Side-chain swaps in a minibinder against a SigE family sigma factor

A binder at this site had to accommodate a chemically mixed surface, in which leucines and aromatic rings on several helices lay alongside arginines, lysines and aspartates. The target was a SigE family RNA polymerase sigma factor from Actinomycetes, possibly a single domain of it, and the binder was a 74-residue minibinder.

Target sequence: MRGSAHRTEEIEEFMRTVSPSLFRAALLVCGDHHLAEDLVQTTLGKVFVSWRRVRKADHPPAYVRAMLMRTYLSYVRLHRTYEKPVGELPEQVSGARDPALRLTLMNALAQLPPRDRAVVVLRYWEDRSVAQTAAELGLSEGNVRIRSMRALKILRGTLAGQHDILTGK

Starting binder sequence: FLEFVVKIFLDDDNDDDLNPKSVKFTFFLYDKYMKEPNPSEELLERLRKKLKKGYKRFGKDDPEIKEEYKKYLQ

Co-folded model of the target and the binder:
């Protein structure tokens, strides 16, 4: 209760700090800039409402990114749509470095079922363990391992299969 | 994104999909990743380990793999 003004400032600072990384994770699972923005805004709204739980988490930024993934999966379940492949790369990824690699990866991710995609992003983008990923998505560890293995085979096959384009050969 | 691609391409202990193409792509990733501003030494070591496996399996029959591996021996 003490420090009400401090709490508001603390929440806003936290949200500002996590927004860039949250958006990057959202883009990986959504494949679309507008959907990623909507997902981030929805998730940040939940952070605001649930600040006491977020603040007390062992790793608040990781807690929020898990929140993002659960929000994404709820969205996909309610709309019951397959996501379209990323037809156009979101605004020239001006990073200059590896634009073909980025496009290939985003297209490959878009081919995965939404839950498999969320598993891959948590496991390898967010560095969550199998146990952490399972707990955060409400899946068994065995399910996480199977989804991860299946998804990685697809992703690696796509990346290796397009190596001539990626290497400039 | 490059670190993410590296992590995806590095398997846990059960990487059974070794083939000449994937080994050559691993060389490509290693060369690019080692030039990153702050590459993870753990990931670099795992890449080297995968390159060693690829060389052991295909180095005799693929001169490109043999020559590429030579660059990354330590």
């Amino acid at each position: 209760m003490r420090g009400s003004a401090h709490r508001t400032e603390e929440i806003e600072e936290f949200m500002r700090t996590v927004s860039p990384s949250l958006f990057r994770a959202a883009l990986l699972v959504c494949g679309d800039h507008h959907l990623a923005e909507d997902l981030v805004q929805t998730t940040l709204g939940k952070v605001f409402v649930s600040w006491r739980r977020v603040r007390k988490a062992d790793h608040p930024p990781a807690y929020v990114r898990a929140m993002l993934m659960r929000t994404y999966l709820s969205y996909v379940r309610l709309h019951r749509t397959y996501e379209k492949p990323v037809g156009e790369l979101p605004e020239q990824v001006s990073g200059a470095r590896d634009p073909a690699l980025r496009l290939t990866l985003m297209n490959a991710l878009a081919q995965l079922p939404p839950r498999d995609r969320a598993v891959v992003v948590l496991r390898y983008w967010e560095d969550r363990s199998v146990a952490q990923t399972a707990a955060e998505l409400g899946l068994s560890e065995g399910n996480v391992r199977i989804r991860s293995m299946r998804a990685l085979k697809i992703l690696r096959g796509t990346l290796a299969g397009q190596h001539d384009i990626l290497t400039g050969k | 994104f490059l670190e993410f691609v590296v992590k995806i391409f590095l398997d846990d202990d059960n990487d059974d999909d070794l083939n000449p193409k994937s080994v050559k792509f691993t060389f490509f990733l290693y060369d690019k990743y080692m030039k990153e501003p702050n590459p993870s030494e753990e990931l670099l070591e795992r890449l080297r380990k995968k390159l060693k496996k690829g060389y052991k399996r295909f180095g005799k029959d693929d001169p490109e793999i043999k020559e590429e591996y030579k660059k990354y021996l330590q």

All structures and all effects on binding were computed from models of the interface, and none was measured. Each variant was made from the incumbent, the best design at that point, and compared with it. Swaps always denote binder residues.

The first variant was F4V/I8W/F28W. In the binder's first helix, F4 lay against target L28, L105, V120, Y124 and W125, while I8 touched target L152 and L155 and made a backbone hydrogen bond to R156. In its second helix, F28 met target L166 and T167. The swaps greatly weakened predicted binding. No reliable bound arrangement emerged, so the loss could not be traced to any one swap or contact.

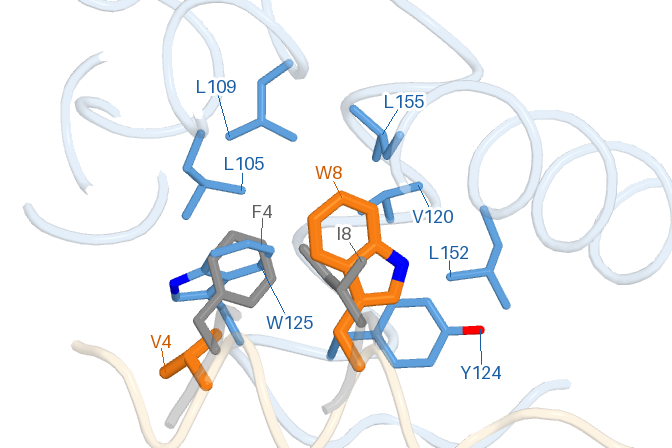
Binder swaps I8W and F4V near target L105, Y124, W125 and L152, with old side chains gray, new ones orange and target residues blue. In every panel, a dashed line is a polar contact in that particular model; the description keeps to bonds found in a majority of the models.

F9Y added a hydroxyl to a first-helix ring that rested on target R156. With this swap in place, the binder was predicted to hold the target about as before, and the starting design remained the incumbent. Y9 still rested on R156, and binder K24 gained contact with target H163. The hydroxyl was apparently tolerated without contributing much.

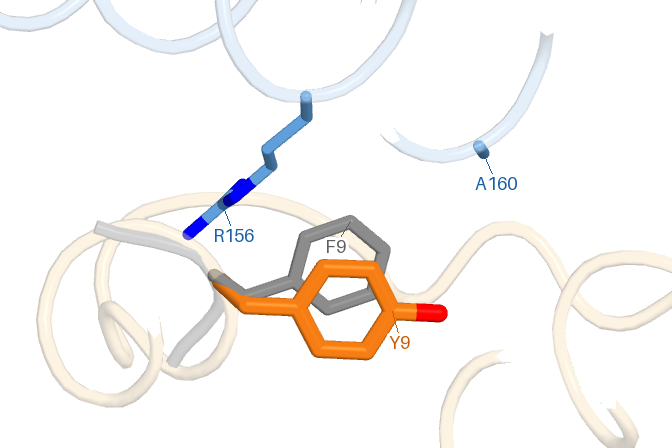
Binder swap F9Y beside target R156 and A160.

S22I replaced a second-helix serine that had no steady contact with the target. In this variant, the modelled association was stronger than in the incumbent, and the swap was carried forward. I22 reached target R156, and binder F9 gained contact with target L159. Isoleucine probably extended the nonpolar interface by covering the hydrocarbon stem of the arginine.

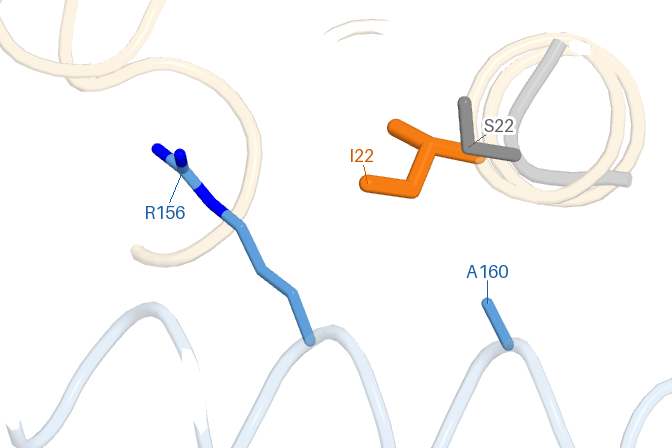
Binder swap S22I beside target R156 and A160.

F4I removed the ring seated among target L28, L105, V120, Y124 and W125. The swap weakened predicted binding and was set aside. I4 kept L28, L105 and W125 but lost V120 and Y124, while binder L2 and V5 picked up contact with target L101. The shorter, branched side chain seemed unable to span the pocket as a flat phenyl ring did.

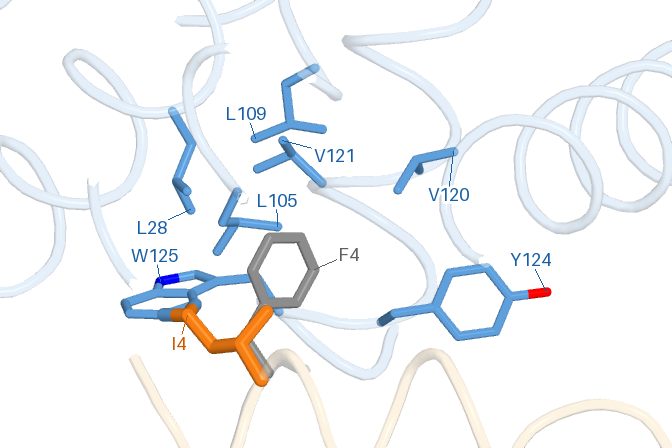
Binder swap F4I among target L28, L105, V120, Y124 and W125.

D11S/N14D/E36N altered the binder's loops. D11 had touched target Y124 and L152, with a hydrogen bond to Y124 and a backbone hydrogen bond to R156. N14 had grazed target M149, L152 and R156, and E36 had formed a salt bridge with target R97. Once these swaps were made, the binder was predicted to bind more tightly, and it became the incumbent. S11 touched Y124 and hydrogen-bonded to R156, D14 and N36 had no steady partners, and binder F28 lost a contact with target H163. A small neutral residue may have been easier than a carboxylate to shield from water at position 11, but no swap was tested alone.

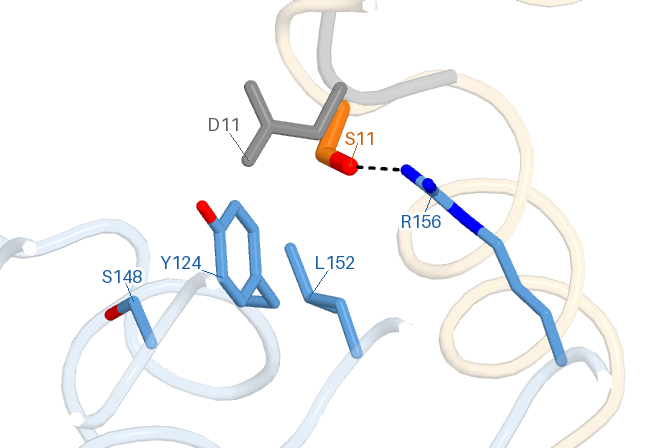
Binder swap D11S near target Y124, L152 and R156.

F1W/F25I changed the N-terminal F1, then touching target L28, R102, L105 and W125, and the second-helix F25, which covered target L159, A160, H163 and L166. In this variant, the computed association was far weaker than in the incumbent. W1 traded W125 for target M106, I25 retained only H163 and L166, and binder F9 lost L159. Isoleucine's short reach plausibly left part of the patch uncovered, although the bulky tryptophan could also have contributed.

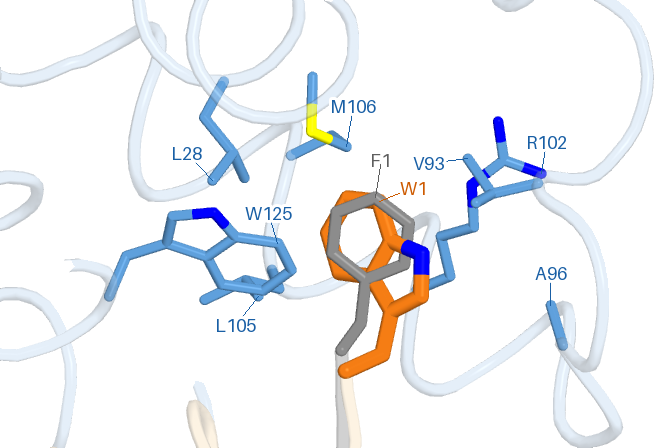
Binder swap F1W near target L28, R102, L105, M106 and W125.

F4W/K7R/N36Y enlarged the pocket residue F4, whose contacts in the incumbent included target V121. It also replaced the first-helix K7, which leaned on target Y124 and paired with D127, and the unengaged N36. The swaps sharply weakened predicted binding. W4 hydrogen-bonded to the Y124 backbone but lost target V120 and V121, and neither R7 nor Y36 held a steady contact. Binder I8 gained Y124 but lost its backbone bond to target R156. The indole may have been too large to seat fully, though its effect was not isolated.

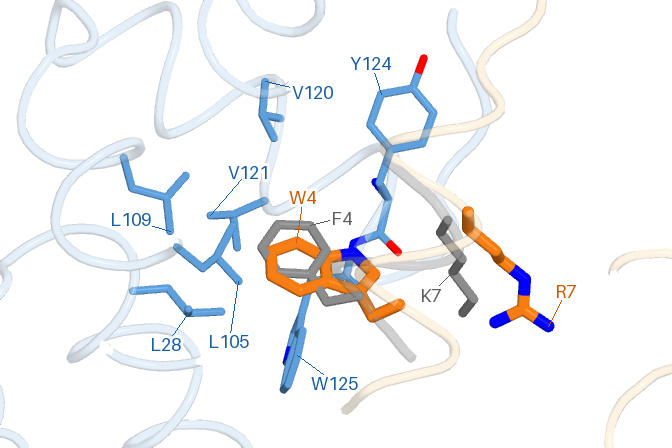
Binder swaps F4W and K7R near target V120, V121, Y124 and W125.

L2E/N36Q placed a charge on the first helix, where L2 had only brushed target R97 and L101, and lengthened the contact-free N36. With both swaps in place, the binder was expected to bind more loosely, and neither was kept. E2 brushed the same residues, Q36 grazed R97, and binder F28 regained target H163. These contacts did not explain the decline.

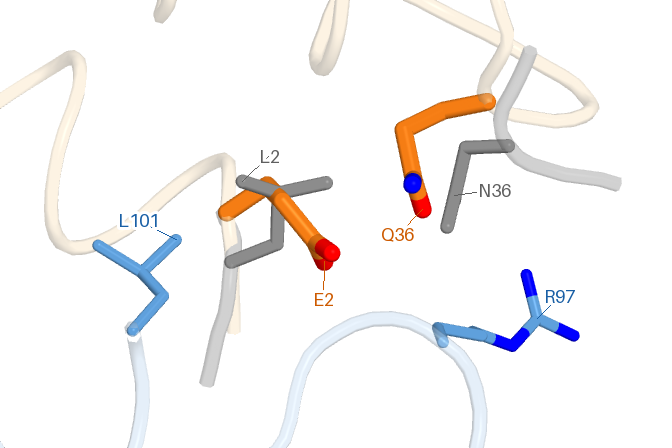
Binder swaps L2E and N36Q near target R97 and L101.

F25D put a short carboxylate in place of the ring covering target L159, A160, H163 and L166. In this variant, predicted binding was much weaker than in the incumbent. The binder could not be placed on the target with confidence. The likely cause was the loss of nonpolar cover, compounded by the cost of stripping water from a charge beside leucines.

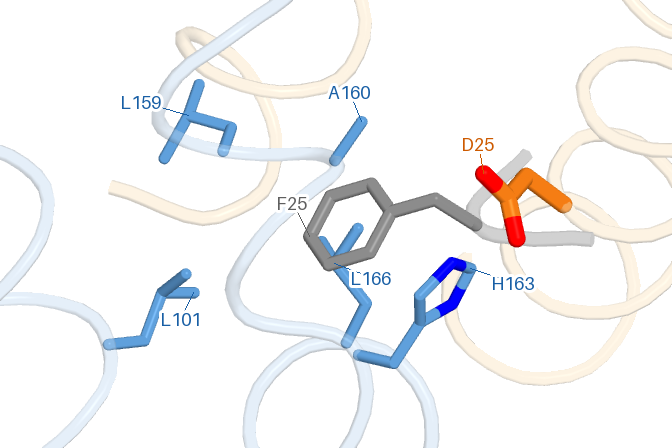
Binder swap F25D near target L159, A160, H163 and L166.

F4I/K7S removed both the ring in the pocket around target V120 and the lysine that touched target Y124 and paired with D127. The pair greatly weakened modelled binding. I4 again reached only target L28, L105 and W125, and S7 scarcely met Y124, although binder S11 gained a backbone hydrogen bond to target R156. Uncovering Y124 from both positions might explain a steeper fall than with F4I alone, but the incumbent had changed in between.

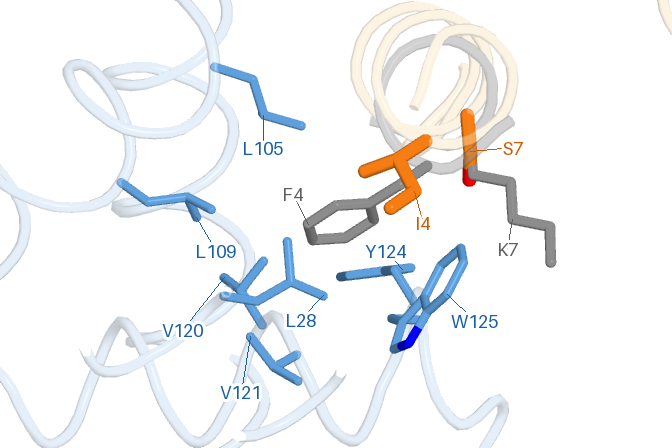
Binder swaps F4I and K7S near target L28, L105, V120, Y124 and W125.

K7E/D13L reversed the charge of K7, the partner of target Y124 and D127, and replaced the loop residue D13, which formed a salt bridge with target R156. After these swaps, the binder was predicted to bind much as before, so the incumbent stayed. Both salt bridges disappeared, but E7 still lay on Y124 and L13 lay on R156. Binder F9 and S11 gained backbone hydrogen bonds to R156 as I8 lost its own. Either the salt bridges were worth little or the new contacts offset them.

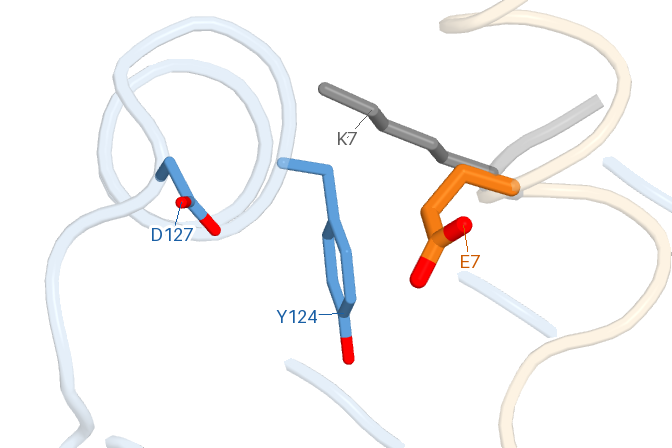
Binder swap K7E beside target Y124 and D127.

I8Y introduced a phenol ring where isoleucine had fitted against target L152 and L155. In this variant, the computed association was far weaker than in the incumbent. No dependable model of the complex resulted. As tryptophan had also appeared here in a variant that could not be placed, limited room was a reasonable inference.

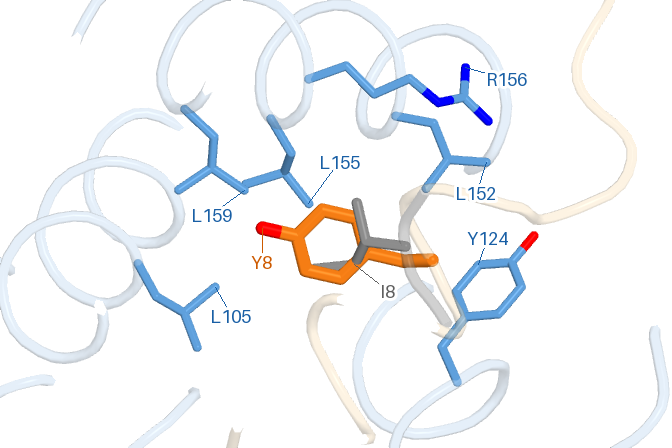
Binder swap I8Y near target Y124, L152, L155 and R156.

F1M exchanged the terminal ring, which touched target L28, R102, L105 and W125, for a flexible thioether chain. The swap improved predicted binding and was carried forward. M1 touched only L28 and L105, while binder P37 gained contact with target R97. Methionine may have settled onto the leucines more easily than a rigid ring, with fit mattering more than the breadth of contact.

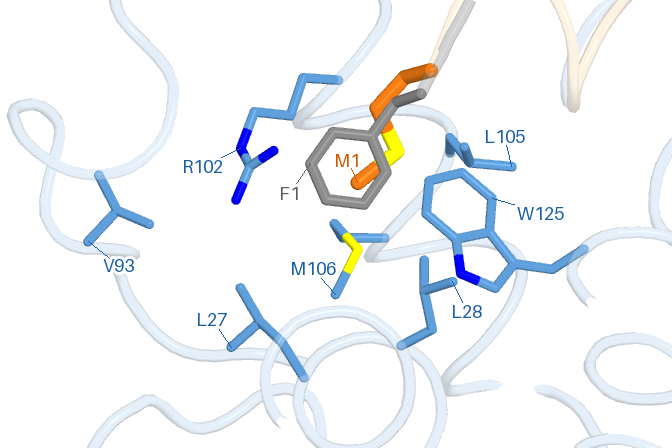
Binder swap F1M near target L28, R102, L105 and W125.

I8F placed a ring without a hydroxyl at the position that met target L152 and L155 and bonded through the backbone to R156. With it, the binder was predicted to hold the target far more loosely. F8 kept those contacts and added target L105, Y124 and L159, but binder V5, F9 and D17 lost target L101, L159 and K153, respectively. The ring probably displaced its neighbours, suggesting that bulk was the shared problem of the aromatic residues tried here.

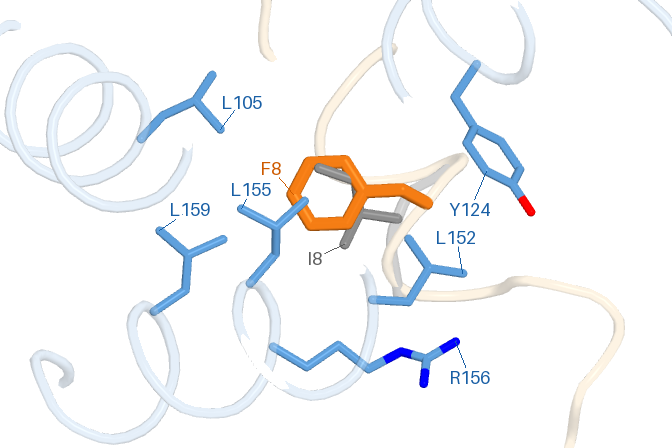
Binder swap I8F among target L105, Y124, L152, L155 and L159.

D14N/F25M restored asparagine at a loop position with no steady contact and replaced the ring on target L159, A160, H163 and L166. In this variant, the modelled association was stronger than in the incumbent, and both swaps were kept. M25 covered the same patch, and N14 remained free. Binder D16 gained a salt bridge with target K153 and binder K24 met H163. Meanwhile, binder M1 lost target L28, P37 lost target R97, and S11 lost a hydrogen bond to target R156. Methionine plausibly combined sufficient reach with a more adaptable shape, but the removal of charge at position 14 could also have helped.

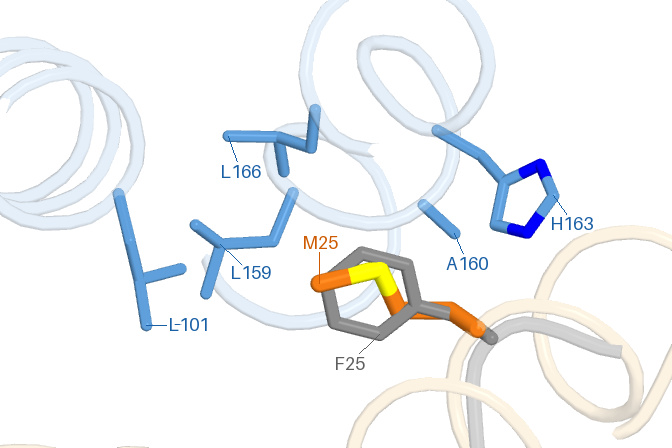
Binder swap F25M near target L159, A160, H163 and L166.

This variant was the best overall. It differed from the start by F1M/D11S/S22I/F25M/E36N and was predicted to bind far better, with a confidently modelled interface.

Final binder sequence: MLEFVVKIFLSDDNDDDLNPKIVKMTFFLYDKYMKNPNPSEELLERLRKKLKKGYKRFGKDDPEIKEEYKKYLQ

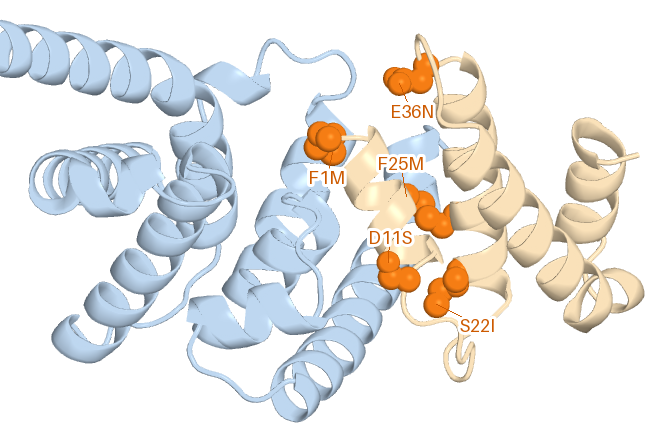
The whole final complex, with the target pale blue, the binder pale orange and side chains that differ from the start shown as orange spheres.

For this target, the predictions favored a closely sized nonpolar core on the binder's first two helices. They preferred phenylalanine at binder position 4, in the pocket of target L28, L105, V120, Y124 and W125, and compact isoleucine at position 8, against target L152 and L155. Position 25 called for a hydrophobic side chain with reach, methionine or phenylalanine, across target L159, A160, H163 and L166. Methionine at position 1 and isoleucine at position 22 each improved predicted binding alone, although I22 had no steady target contact in the final model. Binder F9 and F28 supplied further nonpolar cover.

Around that core, the favored design placed serine at position 11 against target Y124 and paired binder K7, D16, D17, K32 and E64 with target D127, K153, R156, D98 and K169, respectively, though no salt bridge was shown to be essential. The predictions argued against aromatic rings at position 8, isoleucine at position 4 and aspartate at position 25. Less certainly, because they appeared only alongside other swaps, they also disfavored valine or tryptophan at position 4, tryptophan at position 1 and isoleucine at position 25.